# Side-chain replacements in an antibody Fv against a Rieske domain

The antibody covers a surface made mostly of loops on its target, a Rieske domain-containing protein from Bacilli. One stretch mixes aliphatic side chains, arginines and accessible backbone. Beside it, prolines and a methionine offer nonpolar surface among glutamates. All structures and binding effects described here are computed, with none measured.

Target sequence: MTKIFATKKSKLIPRVGRLITVDGKNIAIFQTTSGSIHALADYCPLTEAPILEGIVSGDFLYEPMREYKISLVTGEIQEPDEGQVTVYPVELSGEDIYLEV

Starting Fv: VH: EVQLVESGAEVKKPGSSVKVSCKASGDTSRILGISWVRQAPGQGLEWMGGIITVFGYTNYAQKFQGRVTITADESTSTAYMELSSLRSEDTAVYYCAIGGFKGGEEISFSILFNVWGQGTTVTVSS VL: QSALTQPASVSGSLGQSVTISCTGSSSNIGYYGYVSWYQQHPGKAPNLMIYDTARRPGVSNRFSGSKSGNTASLTISGLQAEDEADYYCSSRTEDNTAVFGGGTKLTVL

In silico complex, binder last:
């Protein structure tokens, strides 16, 4: 597992996705209203489109094309739908956010 | 589901101002940003500006800087676009549209407008 | 003039394919890379068809988007009468605004 600096916590705005590109991969970073931080691939397999502009509510993201409900914690697309969005482990060290890619 | 309903048609004189409203209904908790797009008769779409409602953050297309003001009232789920110093070439249909935004070095407005208002015709004539 | 250039009109016969181009610059399409496409029938609000290269759900697979460098393209195959409409591309700009192309009128012959 490679730990890569992604961004600073101060650059995150609750419910607003922040895009980073790491080694050719587009990764969307979300902070929930409770302050938890999640990193997901900026790609939904059901829509084949980015998820970055989706709506964050609680620990879920409603992706922008069809409002598929995606767990920010697990990346699982919630019932009645099926699918998986890749989740990258996040480590916070002070104000620095690292991803394991 | 979200719907956008705009205020009614207006007839204005040159030099005056117009303020168009855009009321959201349905699951309005999912609305993070509203953009305004106009279309003159027989012409294309023009993005005027937008607001990220939770922050009150606005940005405007260069062409409209200084004449357009976009605001929102969260308590009524309503966004507003005010255009001042009206000219005959401001005659157009004015749409509101729901779009998100993304973070980065600066916040950037959506080009993914999923829901549109019905449009408000503004006629500027003497 | 729009910062995104589209042909003013294109035409095709029923069942044929057409491609509508959208050419920008390094300050918009070339900067962010994402492009969206809208269809507008007369008297109606625009309708989102494609975001980047993905179709909005419910949009026929006859519609496809592609992008290379500063140019995006919308291809409509198997043309049908209801495809006759105006088509707009849109992109983000490095000024953190949005911009639309000038629009293309598609005529189905």
């Amino acid at each position: 597992m490679t730990k890569i600096f992604a961004t600073k916590k101060s650059k995150l705005i609750p419910r607003v996705g922040r895009l980073i590109t790491v080694d050719g991969k587009n990764i969307a970073i979300f902070q929930t209203t409770s302050g938890s931080i999640h990193a997901l691939a900026d790609y939904c397999p059901l829509t084949e489109a980015p998820i970055l502009e989706g709506i964050v509510s609680g620990d879920f993201l409603y992706e922008p094309m069809r409002e598929y409900k995606i767990s920010l914690v697990t990346g699982e697309i919630q019932e009645p739908d099926e699918g998986q969005v890749t989740v990258y482990p996040v480590e916070l060290s002070g104000e620095d956010i690292y991803l394991e890619v | 589901e979200v719907q956008l309903v705009e205020s009614g048609a207006e007839v204005k004189k040159p030099g005056s101002s117009v303020k168009v409203s855009c009321k959201a209904s349905g699951d309005t908790s999912r609305i993070l940003g509203i953009s305004w797009v106009r279309q003159a008769p027989g012409q294309g779409l023009e993005w005027m500006g937008g607001i990220i409602t939770v922050f009150g953050y606005t940005n405007y297309a260069q062409k409209f800087q200084g004449r357009v003001t976009i605001t929102a009232d969260e308590s009524t789920s309503t966004a507003y676009m005010e255009l001042s110093s009206l000219r005959s070439e401001d005659t157009a249909v004015y749409y509101c549209a729901i779009g998100g935004f993304k973070g980065g070095e600066e916040i950037s407005f959506s080009i993914l407008f999923n829901v549109w208002g019905q449009g408000t015709t503004v006629t500027v004539s003497s | 003039q729009s910062a995104l250039t589209q042909p003013a009109s294109v035409s095709g016969s029923l069942g044929q394919s057409v491609t509508i181009s959208c050419t920008g610059s390094s300050s918009n399409i070339g900067y962010y890379g994402y492009v969206s496409w809208y269809q507008q029938h007369p008297g109606k609000a625009p309708n989102l068809m494609i975001y980047d290269t993905a179709r909005r759900p419910g949009v026929s697979n006859r519609f496809s988007g592609s992008k290379s460098g500063n140019t995006a393209s919308l291809t409509i195959s198997g043309l049908q009468a209801e495809d006759e409409a105006d088509y707009y591309c849109s992109s983000r700009t490095e000024d953190n605004t949005a911009v639309f192309g000038g629009g293309t009128k598609l005529t189905v012959l």

Numbering is sequential along each chain rather than following an antibody scheme. Binder residues carry the prefix VH or VL, and target residues have none.

At the start, CDR-H3 reaches from I13 and R18 to E53 and P64, CDR-H1 meets R15 and I55, and VL covers P50 and M65. Each candidate is compared with the parent, the best design so far. Replacements come in groups, so an outcome belongs to the whole group.

## VH F101->W, G103->R and G104->F

With VH F101->W, G103->R and G104->F in CDR-H3, predicted affinity decreases. In the parent, VH F101 rests on V16, and the glycines hydrogen-bond through their backbones to G17 and R18. The bulkier loop may fit poorly, but the candidate cannot be placed reliably enough to tell. The parent stays.

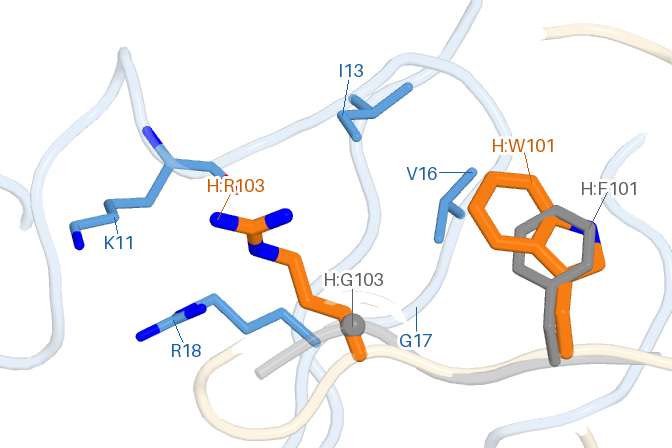
VH G103->R and F101->W near I13, V16, G17 and R18, with old side chains gray, new ones orange and target residues blue. Here and below, any dashes link polar atoms that lie close in one sampled model; the text follows the consensus of the predictions, so the two can differ.

## VH G104->A and VL Y51->E

The candidate carrying VH G104->A and VL Y51->E is inferior by the score and is dropped. The framework residue VL Y51 lies against P50 and M65 and hydrogen-bonds to E53. Glutamate would remove that ring and put negative charge near E53, a plausible cost, although the new binding geometry is uncertain.

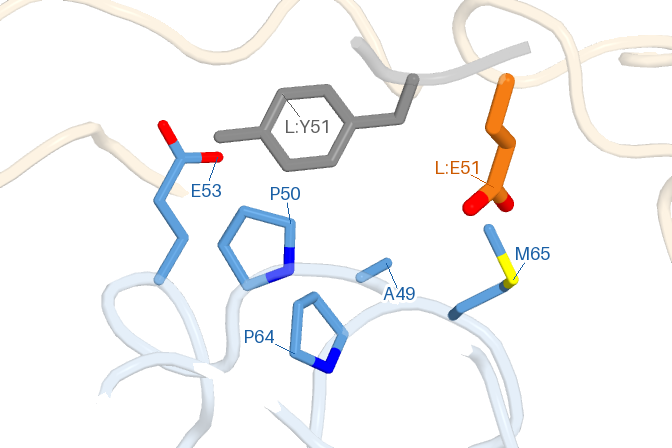
VL Y51->E beside P50, E53 and M65.

## VH E105->G and N114->D

VH E105->G with N114->D decreases predicted affinity, leaving the parent in place. VH E105 only grazes R18, whereas VH N114 hydrogen-bonds to the P64 backbone. An aspartate side chain cannot donate to a backbone carbonyl, which may matter, but no dependable model of this complex confirms it.

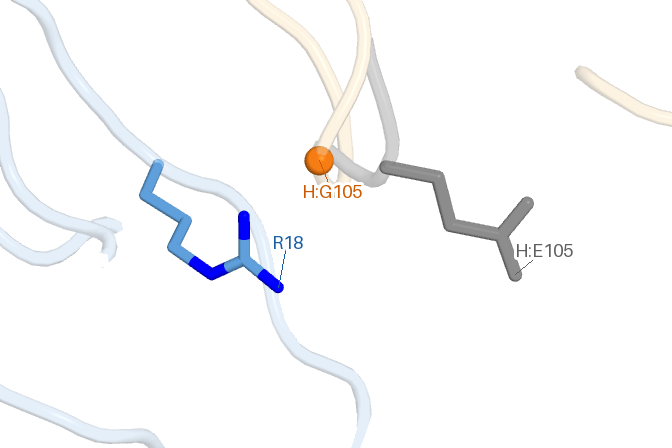
VH E105->G near R18, with the variant laid onto the parent's pose.

## VH K102->R, VH N114->Q and VL P57->S

Combining VH K102->R, VH N114->Q and VL P57->S increases predicted affinity greatly. The arginine keeps the lysine's contact with L52 and also reaches L19, while the glutamine preserves the bond to P64. In CDR-L2, serine exchanges proline's packing against M65 and R66 for a backbone hydrogen bond with M65, possibly using the NH that proline lacks.

Elsewhere, VL Y32 bonds to E53 and VL L48 meets M65, while VH F101 leaves V16. This candidate becomes the parent.

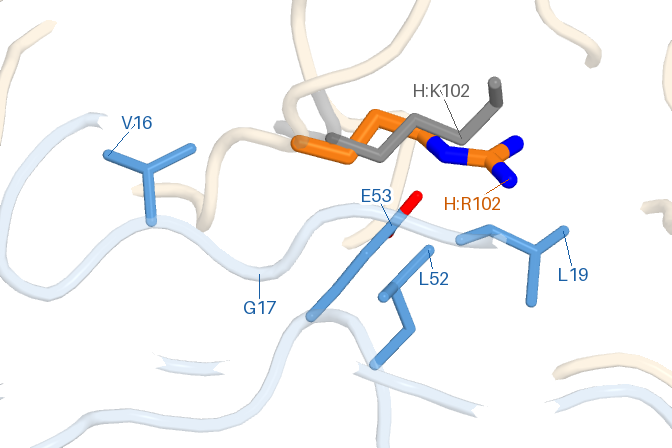
VH K102->R beside L19, L52 and E53.

## VH F55->L and VL Y51->F

The pairing of VH F55->L with VL Y51->F is superior by the score, and both are carried forward. Leucine in CDR-H2 still touches I13, and phenylalanine still covers P50 and M65. The tyrosine in this parent already lacks its bond to E53, so its hydroxyl may be dispensable. The unchanged contacts do not explain the gain.

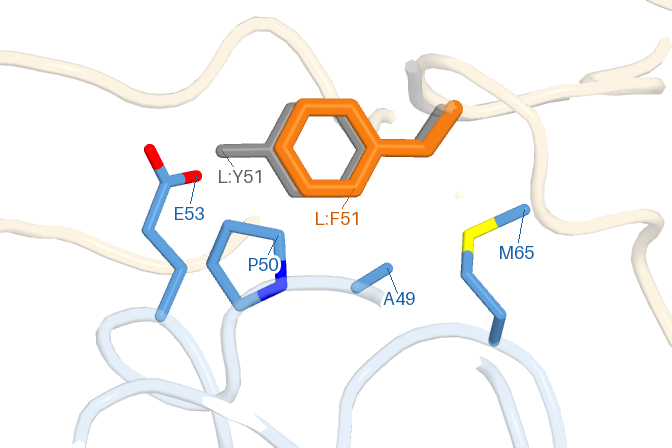
VL Y51->F among A49, P50, E53 and M65.

## VH R30->L and G104->H

Predicted affinity decreases with VH R30->L and G104->H. Leucine in CDR-H1 retains the contact with I55, and histidine keeps the backbone bond to R18 while adding packing against L19. Nothing in these contacts accounts for the decline, and the parent is retained.

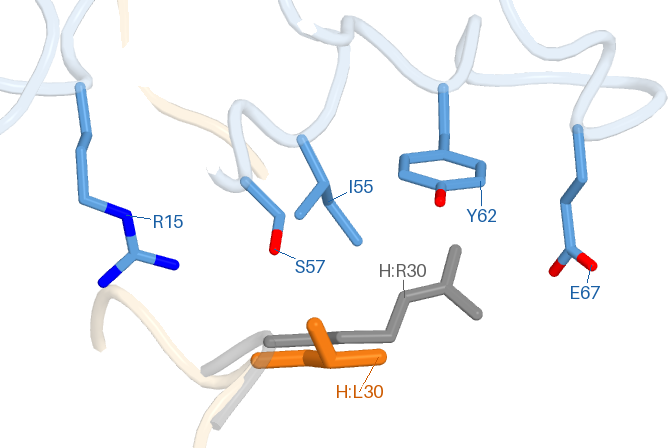
VH R30->L near R15, I55, Y62 and E67.

## VH S29->F, VH R30->S and VL F51->Y

Together, VH S29->F, VH R30->S and VL F51->Y are inferior by the score and are set aside. VH position 29 loses its backbone bond to R15, and the short serine no longer reaches I55, although VH I31 now leans on R15. The restored tyrosine packs as phenylalanine does, which suggests that much of the cost lies in CDR-H1.

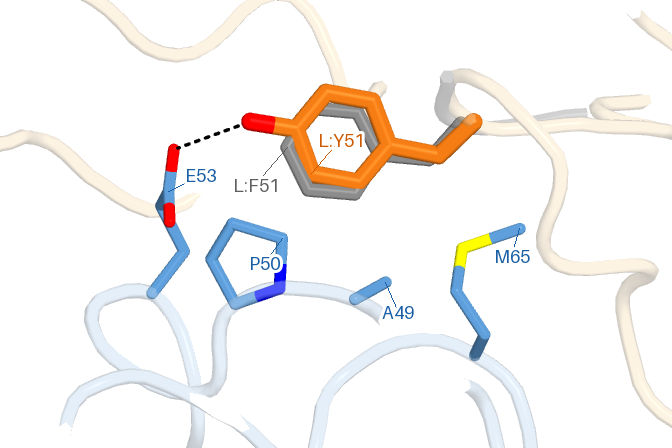
VL F51->Y beside P50, E53 and M65.

## VH R102->K and VL A54->V

VH R102->K plus VL A54->V decreases predicted affinity sharply, so the parent stands. Either side chain at VH position 102 touches L52, and valine, like alanine, meets T47 and M65. Branched valine may crowd CDR-L2, or arginine may suit its site better, but the contacts leave the cause open.

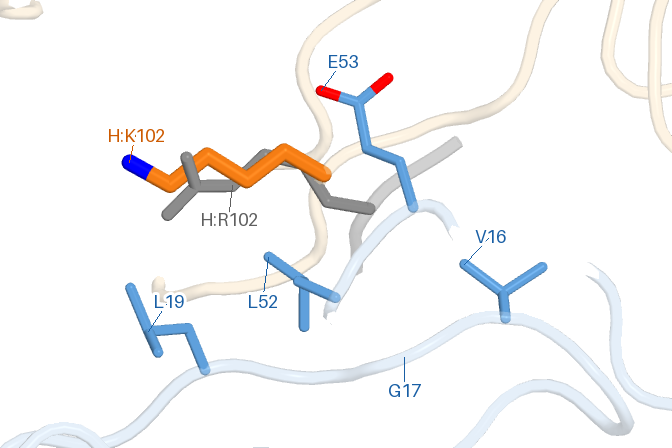
VH R102->K beside L19, L52 and E53.

## VH R30->W and VL A54->F

With VH R30->W and VL A54->F, the candidate is far inferior by the score. Tryptophan lies against I55 and Y62 and makes a backbone bond to R15. Phenylalanine meets E48, A49 and M65, and VH Q114 gains a bond to E67.

However, VL L48 leaves M65, VL F51 leaves P50, and the salt bridge from VL R92 to E53 breaks. Extra bulk at VL position 54 may displace its neighbours, consistent with the valine result. Neither replacement is kept.

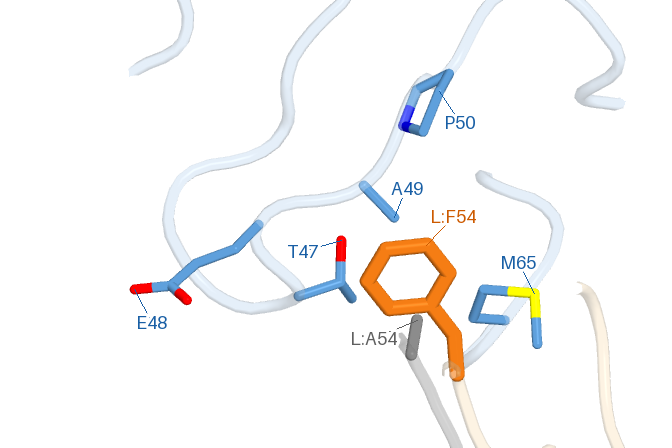
VL A54->F among T47, E48, A49, P50 and M65.

## VH L32->V and VL R92->W

Introducing VH L32->V and VL R92->W decreases predicted affinity. The leucine only brushes R15 and V16, and valine brushes V16 alone. In CDR-L3, tryptophan trades the salt bridge with E53 for a glancing contact. VH Q114 also loses its bond to P64, while VH G103 gains a backbone bond with L19. The polar losses probably outweigh that gain, and the parent continues.

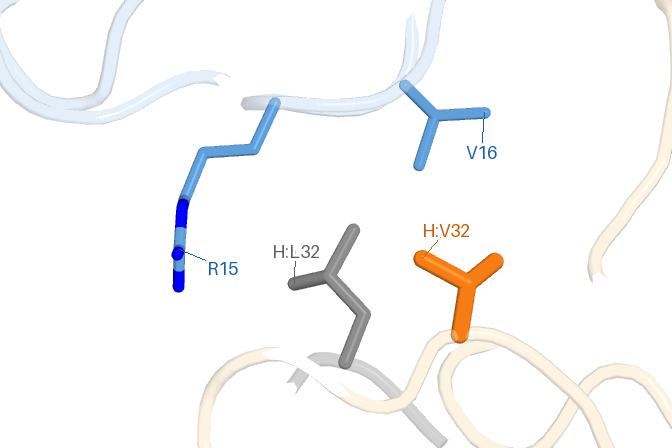
VH L32->V next to R15 and V16.

## VH R30->N and G103->L

VH R30->N with G103->L increases predicted affinity, giving a new parent. Asparagine stays against I55 and hydrogen-bonds to R15, whose positive charge may favor a neutral amide over another arginine. Leucine packs against I13, V16 and R18, where glycine has no side chain to offer, and the backbone bond shifts from G17 to L19. These gains appear to outweigh a lost contact between VH L112 and E53.

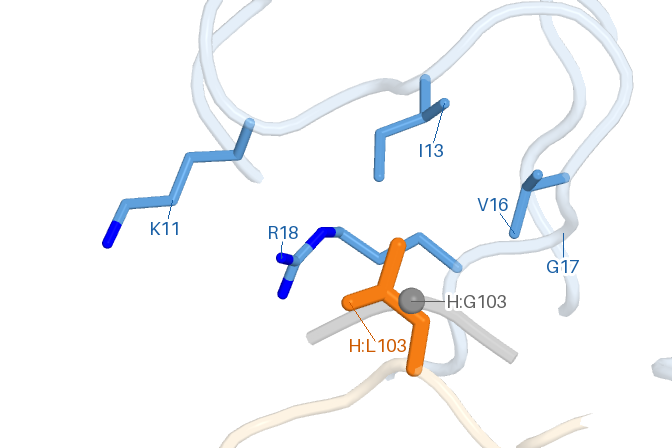
VH G103->L among I13, V16, G17 and R18.

## VH Q114->D and VL R56->I

The candidate with VH Q114->D and VL R56->I is far inferior by the score and is discarded. Aspartate loses the bond to P64 and finds no lasting partner. Isoleucine still touches M65, but VL L48 no longer does. Both candidates with aspartate at VH position 114 fare poorly, suggesting that the site prefers a hydrogen-bond donor.

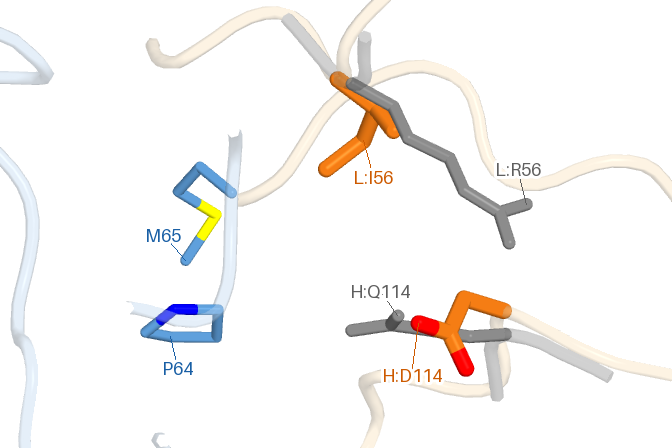
VL R56->I and VH Q114->D beside P64 and M65.

## VH N30->Q and VL Y34->N

After VH N30->Q and VL Y34->N, predicted affinity is about the same. Glutamine reproduces the contacts with R15 and I55. In CDR-L1, asparagine gives up most of the tyrosine's packing against P50. New bonds from VL T53 to the T47 and E48 backbones may compensate, along with renewed contact between VH L112 and E53. The parent is kept.

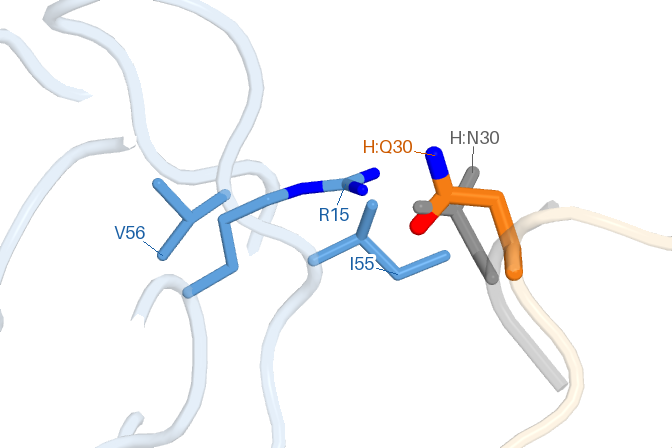
VH N30->Q near R15, I55 and V56.

## VH G104->K and VL Y34->F

VH G104->K with VL Y34->F is roughly level with the parent by the score and is not adopted. Lysine preserves the backbone bond to R18 and adds contact with L19, while phenylalanine covers P50 as tyrosine does. Glycine therefore seems not to be essential at VH position 104, despite the earlier results.

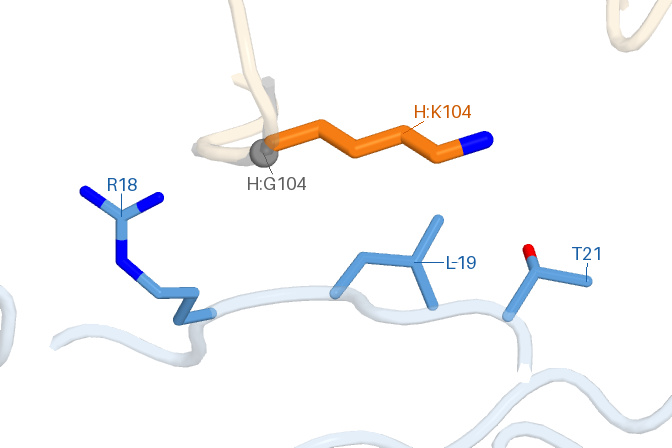
VH G104->K beside R18, L19 and T21.

## VH L103->G, VL S57->P and VL N96->S

Under VH L103->G, VL S57->P and VL N96->S, predicted affinity decreases greatly. Glycine loses the leucine's packing and its bond with L19. Proline touches R66 but forfeits the backbone bond with M65. VL position 96 has no stable contact either way, so the two reversions are the likelier cause, despite a new salt bridge from VH E105 to R18. The parent remains.

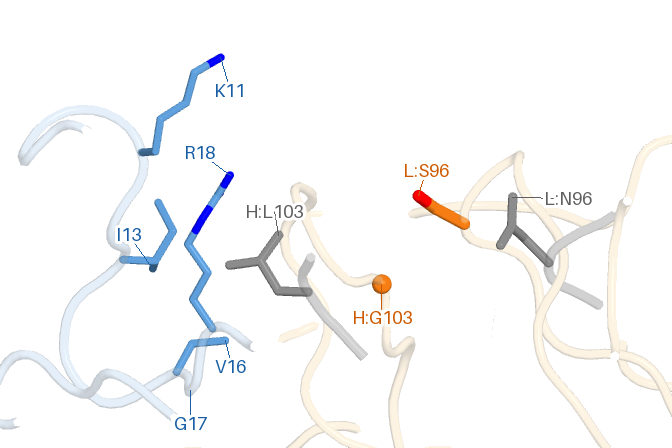
VH L103->G and VL N96->S, shown with I13, V16, G17 and R18.

## What this target wants from a binder

The best design overall carries VH R30->N, F55->L, K102->R, G103->L and N114->Q, with VL Y51->F and P57->S. It is far superior to the start by the score, and its interface is modelled with confidence.

Final Fv: VH: EVQLVESGAEVKKPGSSVKVSCKASGDTSNILGISWVRQAPGQGLEWMGGIITVLGYTNYAQKFQGRVTITADESTSTAYMELSSLRSEDTAVYYCAIGGFRLGEEISFSILFQVWGQGTTVTVSS VL: QSALTQPASVSGSLGQSVTISCTGSSSNIGYYGYVSWYQQHPGKAPNLMIFDTARRSGVSNRFSGSKSGNTASLTISGLQAEDEADYYCSSRTEDNTAVFGGGTKLTVL

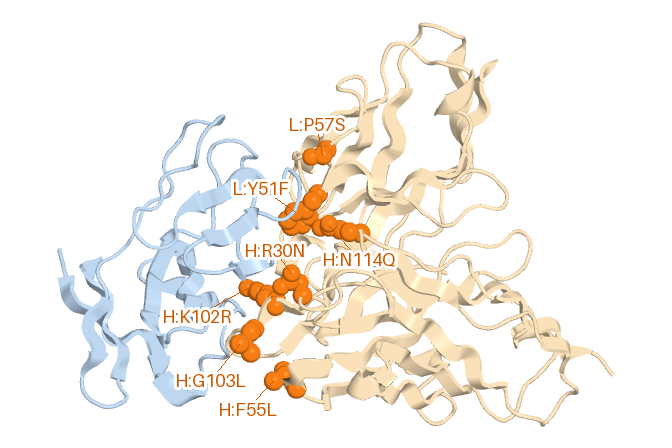
The whole final complex, with the target pale blue, the binder pale orange and side chains that differ from the start as orange spheres.

The predictions favor nonpolar cover on two patches. Leucines at VH positions 55 and 103 serve the patch around I13 and V16. Around P50 and M65, they favor phenylalanine at VL position 51 beside a small VL A54.

They also favor hydrogen bonds to the target's backbone, from VH L103 to L19, VH Q114 to P64, and VL S57 to M65. An amide side chain at VH position 30 suits R15, and arginine at VH position 102 appears to suit the site by L52. VH position 104 and VL position 34 tolerate some variation.

With the caution that no replacement is tested alone, the predictions disfavor acidic side chains at VH position 114 or VL position 51, added bulk at VL position 54, and tryptophan at VL position 92. The same goes for returning to glycine at VH position 103 and proline at VL position 57.